The target is a type II toxin-antitoxin system RelE/ParE family toxin from Myxococcota.

Target sequence: MIVRFAPEARDAIREKRAWWENNRDKASSLFRDELREVVIKLRRAPREGQRYAVETGELVWRLLMPKTRTHVYYRIDAAGDVDVVTVWNAQGGTAPDFSP

Starting nanobody (VHH), numbered sequentially from its first residue: DVQLVESGGGLVQPGGSLRLSCAYSGSISSSAYLDWYRQAPGKERELVAGIVRYPGSPADSTNYADSVKGRFTISRDSAKNTVYLQMNSLKPEDTAVYYCNADMFAGPIYLWYWGQGTQVTVSS

In silico complex, binder last:
Amino acid sequence: MIVRFAPEARDAIREKRAWWENNRDKASSLFRDELREVVIKLRRAPREGQRYAVETGELVWRLLMPKTRTHVYYRIDAAGDVDVVTVWNAQGGTAPDFSP
Amino acid sequence: DVQLVESGGGLVQPGGSLRLSCAYSGSISSSAYLDWYRQAPGKERELVAGIVRYPGSPADSTNYADSVKGRFTISRDSAKNTVYLQMNSLKPEDTAVYYCNADMFAGPIYLWYWGQGTQVTVSS
């Protein structure tokens, strides 16, 4: 299974990794480690994630990165490949907008 | 594809110095993260130092674990496809297998690679 990251997701990951690795000495690898675990899980079993939303007939899934409190939002295409749309803070009252 | 080969490990007395090298093959993105990790017996692998060039930045950004800050220096020579870890004022607590690690986006694909490791032993 192929896991692809949208440009917005790649930008968000770069920003969060920079924060974790430059601002948290003891925990500087947590984000990177959890990201790798999520990618491995998405390659193996993408349908073990949480079904999150259906706005226009398209199911969006999410997985939690619990140590870094980040959700990974993704879609599964017809070939079973994964498209990661964004990463988002799991706390607070906000969620990403999946509309075009 | 990327391969990583560490070298420069060995046995050294406390207070001594070693320089580790990590040669990488293939094409590495200029924005790739290049890191040194270490794993002591019975402990989890930990980040020691990292280096990255962010898009639009005039210089590399570096970060270090508290336990090595001021003693270790990470650097890269992109022309030689090599990352270095200069380790000074070595302590017995620095004894570990040291691993080179790279990760990057190759377009939309997130890839990461580990070297085989090189042993560093600090003992009198």

Structures and binding outcomes alike are computed here; none of them has been measured in an experiment.

### Design 1: Asp35Tyr + Phe105Tyr

Two binder residues change together. In the parent sequence, Asp35 in CDR1 forms a salt bridge with the target's Arg17, while Phe105 in CDR3 packs against the target's Phe5, Arg10 and Ile13. The pair is predicted to be strongly harmful, and the parent sequence stays as it was. The model settles on no reliable placement for either new tyrosine, so there are no new contacts to read. A likely factor is the loss of negative charge beside Arg17, but the two replacements cannot be separated.

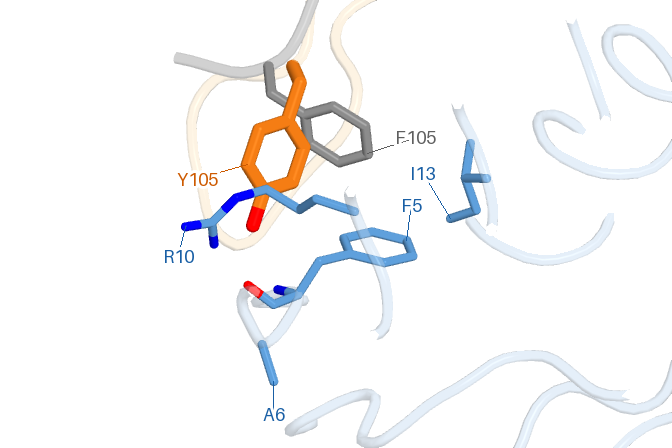
Close-up of Phe105Tyr set into the earlier pose, with the old side chain in gray, the new one in orange and the target's Phe5, Ala6, Arg10 and Ile13 in blue. The close-ups each come from a single predicted structure, whose polar contacts are dashed; the text follows the consensus of the predictions, so the two can differ.

### Design 2: Pro108Glu

Pro108, in CDR3, packs on the target's Arg4 and shares a backbone-to-backbone hydrogen bond with the target's Phe5. Replacing it with glutamate is predicted to strengthen binding, so Glu108 is carried forward. Both original contacts survive. Elsewhere, the binder's Asp103 now packs on the target's Arg32 and Tyr110 gains a hydrogen bond to Arg17, while Tyr54 no longer packs on Arg14. The probable benefit is a negative charge placed near the positive Arg4, although the model shows no outright salt bridge there.

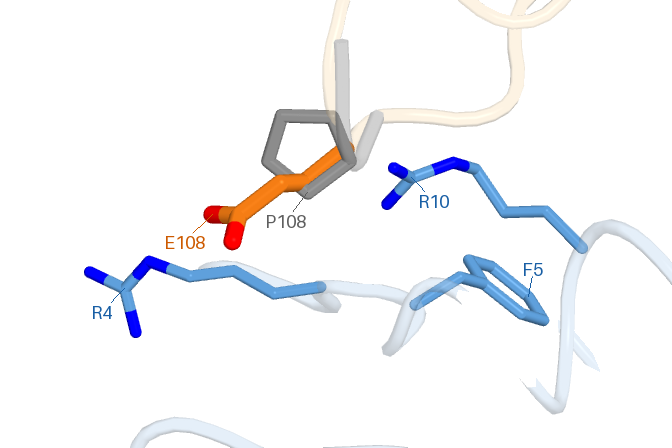
Close-up of Pro108Glu beside the target's Arg4, Phe5 and Arg10.

### Design 3: Tyr33Phe + Tyr110Trp

Tyr33, in CDR1, packs on the target's Arg17. Tyr110, in CDR3, does more: it packs on the target's Phe5, Leu35 and Val39, hydrogen-bonds to Arg17, and makes a hydrogen bond to Arg43 through its own backbone. Together the replacements are expected to hurt badly, and they are dropped. Phe33 still packs on Arg17, and Trp110 keeps Phe5 and Leu35 but loses Val39 and both hydrogen bonds. Glu108 gains a salt bridge with Arg4, which evidently does not compensate. The lost polar contacts at position 110 may explain much of the damage, though Tyr33Phe is not excluded.

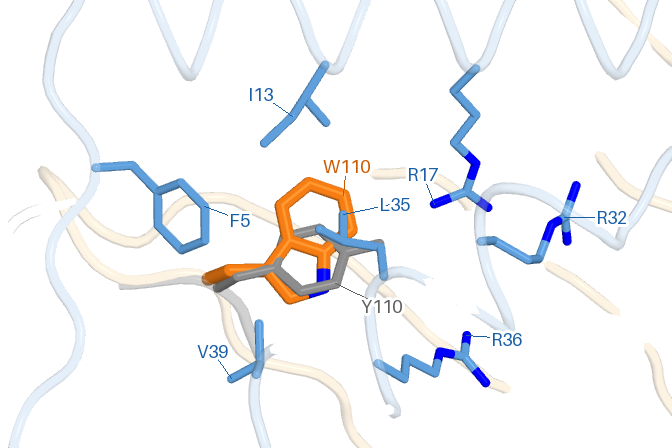
Close-up of Tyr110Trp among the target's Phe5, Ile13, Arg17, Arg32, Leu35, Arg36 and Val39.

### Design 4: Asp35Lys

This single replacement reverses a charge. In the parent sequence, Asp35 now bridges to both Arg17 and Arg32 of the target and packs on Arg32. Lysine here is predicted to weaken binding greatly, and the parent sequence is kept. Lys35 still packs on Arg32, but its positive charge lies close to those of Arg32 and Arg36. The binder's Asp103 shifts its salt bridge from Arg17 to Arg32. Repulsion between like charges is the natural inference.

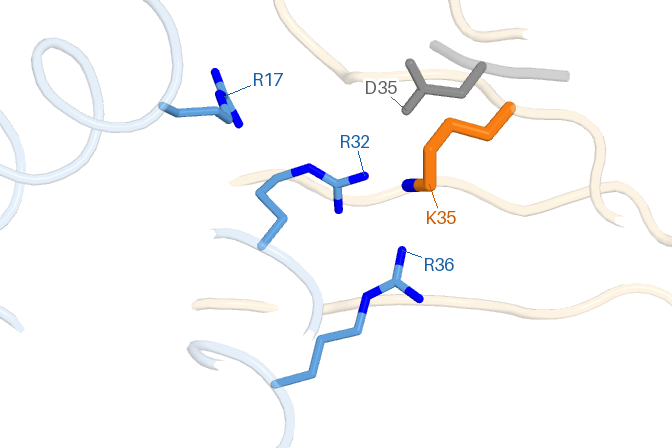
Close-up of Asp35Lys facing the target's Arg17, Arg32 and Arg36.

### Design 5: Asp103Tyr

Asp103, in CDR3, forms salt bridges with the target's Arg17 and Arg36 and packs on Arg17 and Arg32. Exchanging it for tyrosine is predicted to be severely harmful, so aspartate remains. The modelled complex is too uncertain to show where Tyr103 would go. Since this replacement stands alone, the outcome belongs to position 103: a neutral ring probably cannot replace a negative charge among several arginines.

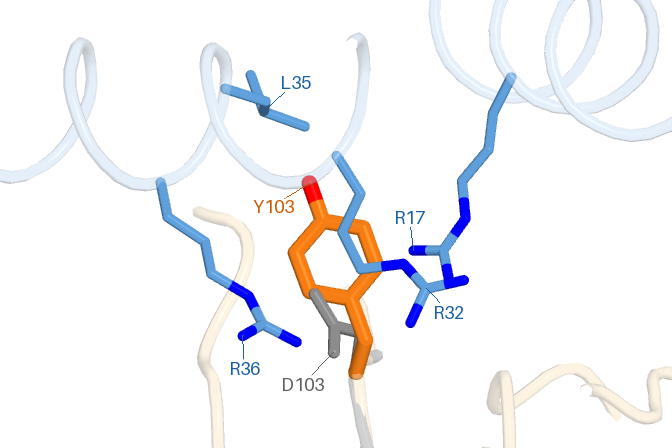
Close-up of Asp103Tyr set into the earlier pose, near the target's Arg17, Arg32, Leu35 and Arg36.

### Design 6: Asp103Trp + Glu108Trp

Both changes put tryptophan in place of an acid in CDR3. Asp103 holds the arginine contacts just described; Glu108 packs on the target's Arg4 and pairs through its backbone with Phe5. The combination is expected to hurt a great deal, and neither tryptophan is kept. No dependable pose emerges for either one. Removing two negative charges from an arginine-rich surface is a plausible cause, but how much each position contributes is unknown.

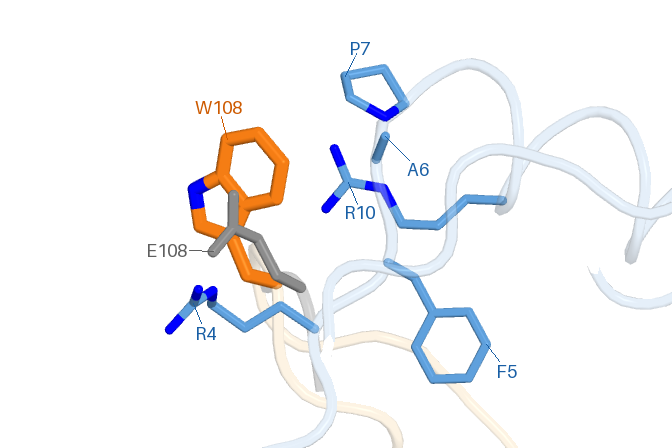
Close-up of Glu108Trp with the target's Arg4, Phe5, Ala6, Pro7 and Arg10.

### Design 7: Phe105Gln + Trp112Tyr

Here two CDR3 aromatics are altered. Phe105 packs on the target's Phe5, Arg10 and Ile13; Trp112 packs on Arg36, Val39 and Ile40. The pair is predicted to weaken binding severely, leaving the parent sequence unchanged. Once again the new side chains have no trustworthy position. Glutamine is polar where phenylalanine met largely nonpolar neighbors, which may matter, but the design does not reveal which replacement is responsible.

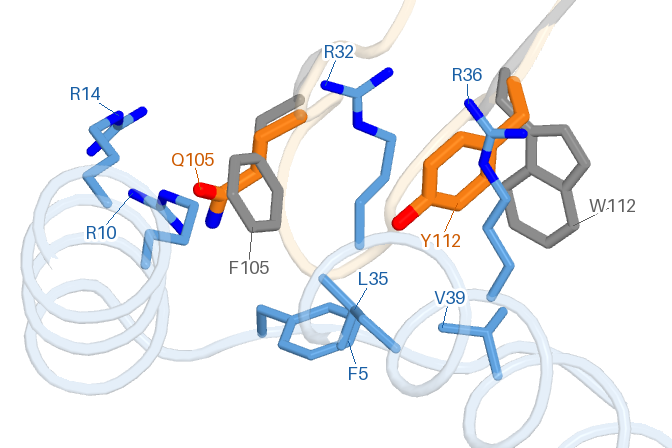
Close-up of Phe105Gln and Trp112Tyr set into the earlier pose, with the target's Phe5, Arg10, Arg14, Arg32, Leu35, Arg36 and Val39.

### Design 8: Asp35Asn + Tyr110Asp

Asp35 is the CDR1 acid that bridges to the target's Arg17 and Arg32. Tyr110 packs on Phe5, Leu35 and Val39 and hydrogen-bonds to Arg17, with a further backbone hydrogen bond to Arg43. Exchanging both is predicted to be very harmful, and the parent sequence persists. The model gives no clear view of either new residue. Asparagine lacks aspartate's charge, and aspartate lacks tyrosine's ring; either loss could contribute.

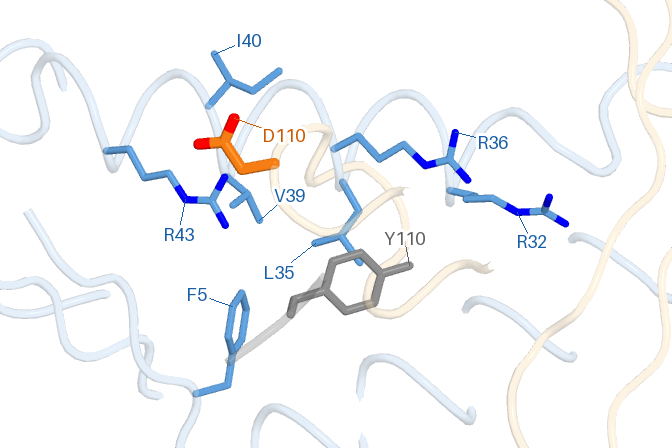
Close-up of Tyr110Asp set into the earlier pose, near the target's Phe5, Arg32, Leu35, Arg36, Val39, Ile40 and Arg43.

### Design 9: Glu108Ser + Leu111Asn

Glu108 packs on the target's Arg4 and pairs with the backbone of Phe5, whereas its CDR3 neighbor Leu111 makes only marginal contact with Arg43. The two replacements are predicted to be harmless, with no gain that would justify carrying them forward. Ser108 retains both of glutamate's contacts, and Asn111 gains a hydrogen bond to Arg43, while Tyr110 stops packing on Val39. The new polar contact may offset the lost charge, but the pair leaves that open.

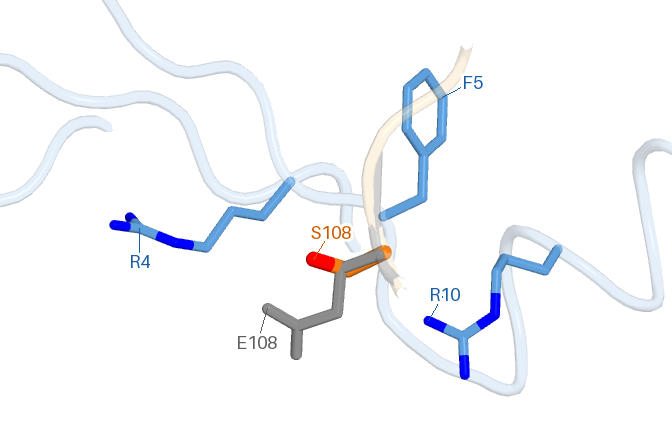
Close-up of Glu108Ser beside the target's Arg4, Phe5 and Arg10.

### Design 10: Asp35Val + Tyr110Leu

Positions 35 and 110 change again, this time to aliphatic residues. The parent's Asp35 bridges to the target's Arg17 and Arg32, and Tyr110 combines packing on Phe5, Leu35 and Val39 with its hydrogen bonds to Arg17 and Arg43. This design is expected to hurt badly and is set aside. Val35 still packs on Arg32, and Leu110 on Phe5 and Leu35, but the salt bridges of residue 35 and the hydrogen bonds of residue 110 disappear. New polar contacts from Asn63, Asn101 and Asp103 do not rescue it. Nonpolar packing alone seems insufficient here.

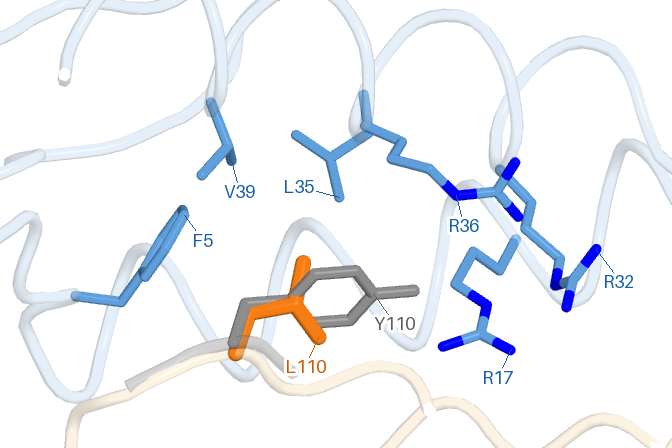
Close-up of Tyr110Leu among the target's Phe5, Arg17, Arg32, Leu35, Arg36 and Val39.

### Design 11: Tyr33Asp

Tyr33 packs on the target's Arg17. Changing it to aspartate is predicted to be harmless, and the parent sequence keeps its tyrosine. Asp33 forms salt bridges with Arg17 and Arg32, yet it also sits close to the target's Glu21, which carries the same charge. Meanwhile, Asp103 and Tyr110 each lose a polar contact with Arg17. The gains and losses plausibly cancel.

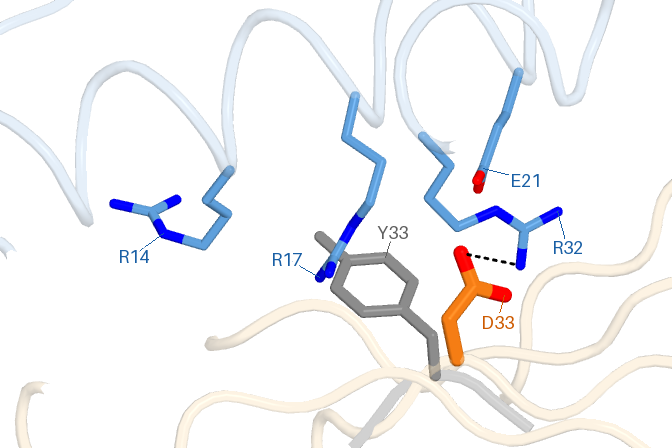
Close-up of Tyr33Asp with the target's Arg14, Arg17, Glu21 and Arg32.

### Design 12: Asp35Trp

Asp35, with its salt bridges to the target's Arg17 and Arg32, is replaced alone by a large aromatic. The change is predicted to be harmful, and aspartate stays. Trp35 packs on Glu21, Ser29 and Arg32, and the binder's Tyr54 gains a hydrogen bond to Glu21. Even so, this broader packing apparently does not repay the loss of charge pairing.

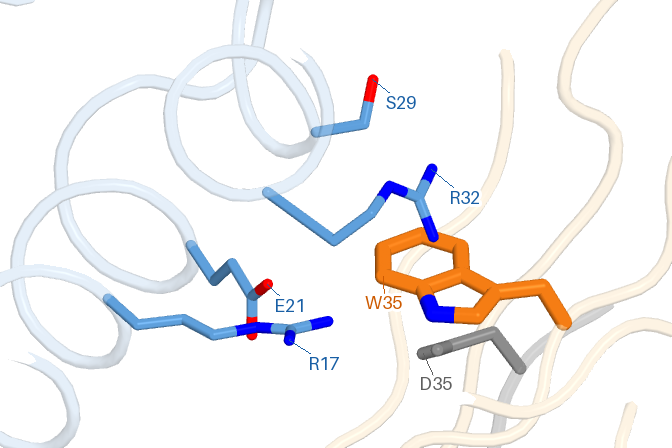
Close-up of Asp35Trp near the target's Arg17, Glu21, Ser29 and Arg32.

### Design 13: Tyr33Trp + Trp112Phe

Tyr33 packs on the target's Arg17; Trp112 packs on Arg36, Val39 and Ile40. Replaced together, they are predicted to strengthen binding, and both Trp33 and Phe112 enter the parent sequence. Trp33 reaches Arg14 as well as Arg17, while Phe112 keeps all three of tryptophan's contacts. Asp35 also gains a salt bridge with Arg36. The larger aromatic surface at position 33 may help, but no design tests the two changes separately.

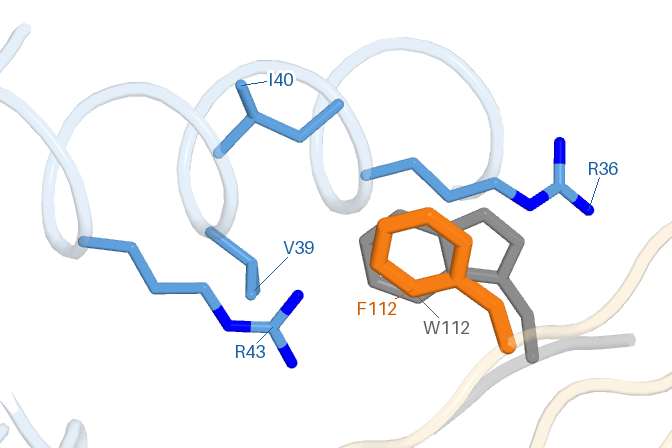
Close-up of Trp112Phe with the target's Arg36, Val39, Ile40 and Arg43.

### Design 14: Trp33Tyr + Glu108Ser

The first replacement restores tyrosine where Trp33 packs on the target's Arg14 and Arg17. The second removes Glu108, which packs on Arg4 and pairs with the backbone of Phe5. Jointly they are expected to hurt, so Trp33 and Glu108 remain. Tyr33 touches only Arg17, whereas Ser108 preserves both contacts. Asp35 loses its salt bridges with Arg17 and Arg36. Less aromatic surface and less negative charge are both possible reasons.

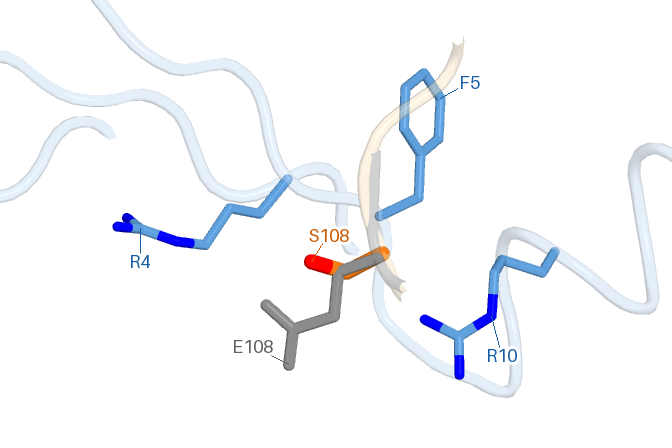
Close-up of Glu108Ser with the target's Arg4, Phe5 and Arg10.

### Design 15: Val52Ile + Tyr54Phe

Both sites lie in CDR2. Val52 makes only slight contact with the target's Glu21, while Tyr54 packs on Ala18 and hydrogen-bonds to Glu21. The pair is predicted to weaken binding and is not adopted. Ile52 has no lasting contact, and Phe54 keeps Ala18 but, without a hydroxyl, cannot hydrogen-bond to Glu21. That loss may contribute, as may the vanished salt bridge between the binder's Lys69 and the target's Asp25.

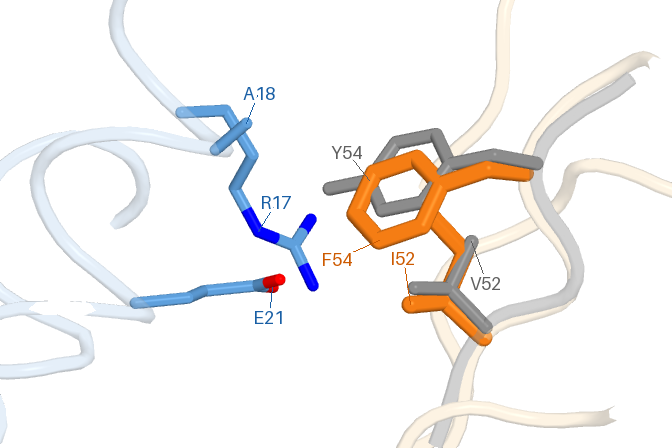
Close-up of Val52Ile and Tyr54Phe near the target's Arg17, Ala18 and Glu21.

### Design 16: Ser29Pro + Ser31Met

Neither CDR1 serine has a lasting contact with the target. Replacing both is predicted to be helpful, and Pro29 and Met31 join the parent sequence. Met31 now packs on the target's Arg14, while Pro29 still touches nothing. Tyr110 gains a hydrogen bond to Arg17, and Tyr54 loses its own to Glu21. Methionine's longer, nonpolar side chain offers a likely reason, though proline's share is unresolved.

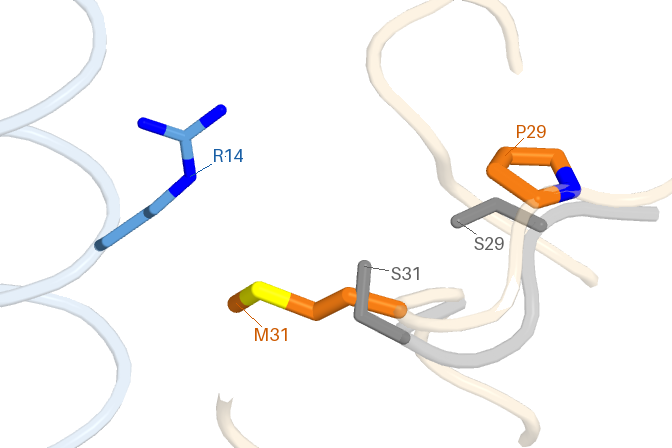
Close-up of Ser29Pro and Ser31Met beside the target's Arg14.

### The resulting sequence

The best design overall is the one carrying Pro29, Met31, Trp33, Glu108 and Phe112. Its binding is predicted to be far stronger than that of the starting nanobody.

Final sequence: DVQLVESGGGLVQPGGSLRLSCAYSGSIPSMAWLDWYRQAPGKERELVAGIVRYPGSPADSTNYADSVKGRFTISRDSAKNTVYLQMNSLKPEDTAVYYCNADMFAGEIYLFYWGQGTQVTVSS

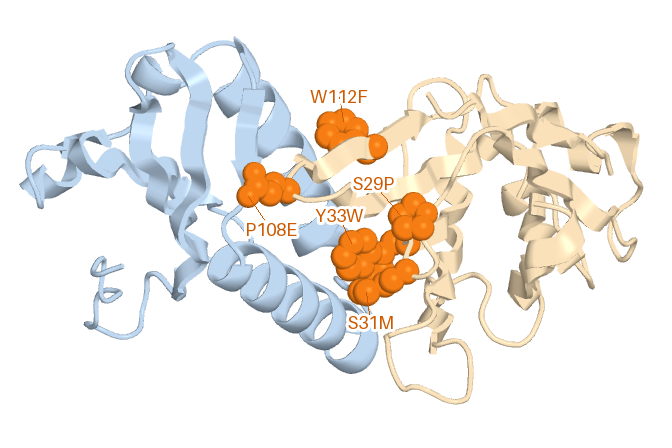
The whole final complex, with the target in pale blue, the binder in pale orange and the side chains that differ from the start as orange spheres.

### What this target favors in a binder

The predictions favor negative charge opposite the target's arginine cluster. Asp35 and Asp103 meet Arg17 and Arg36, and Asp35 also meets Arg32. Every replacement tried at either position is predicted to hurt, including the single changes Asp35Lys, Asp35Trp and Asp103Tyr. Both sites should stay acidic, and positive charge at 35 is especially unwelcome.

At 108, glutamate is favored over proline near Arg4. Serine keeps the same contacts, but its results in pairs are mixed.

Tyr110 appears to need both a ring and polar contacts: tryptophan, aspartate and leucine all accompany large predicted losses, though always alongside another change. Phe105 suits the pocket of Phe5, Arg10 and Ile13; tyrosine and glutamine fare poorly there, with the same caveat. Position 112 calls for an aromatic that packs on Arg36, Val39 and Ile40. Phenylalanine appears in a favorable pair and tyrosine in an unfavorable one.

Along Arg14 and Arg17, broad or nonpolar side chains such as Trp33 and Met31 look promising, though neither is tested alone. Tyr54 is best left in place, since its one replacement belongs to a harmful pair. Above all, the predictions advise against trading the acids that face the arginines for extra packing.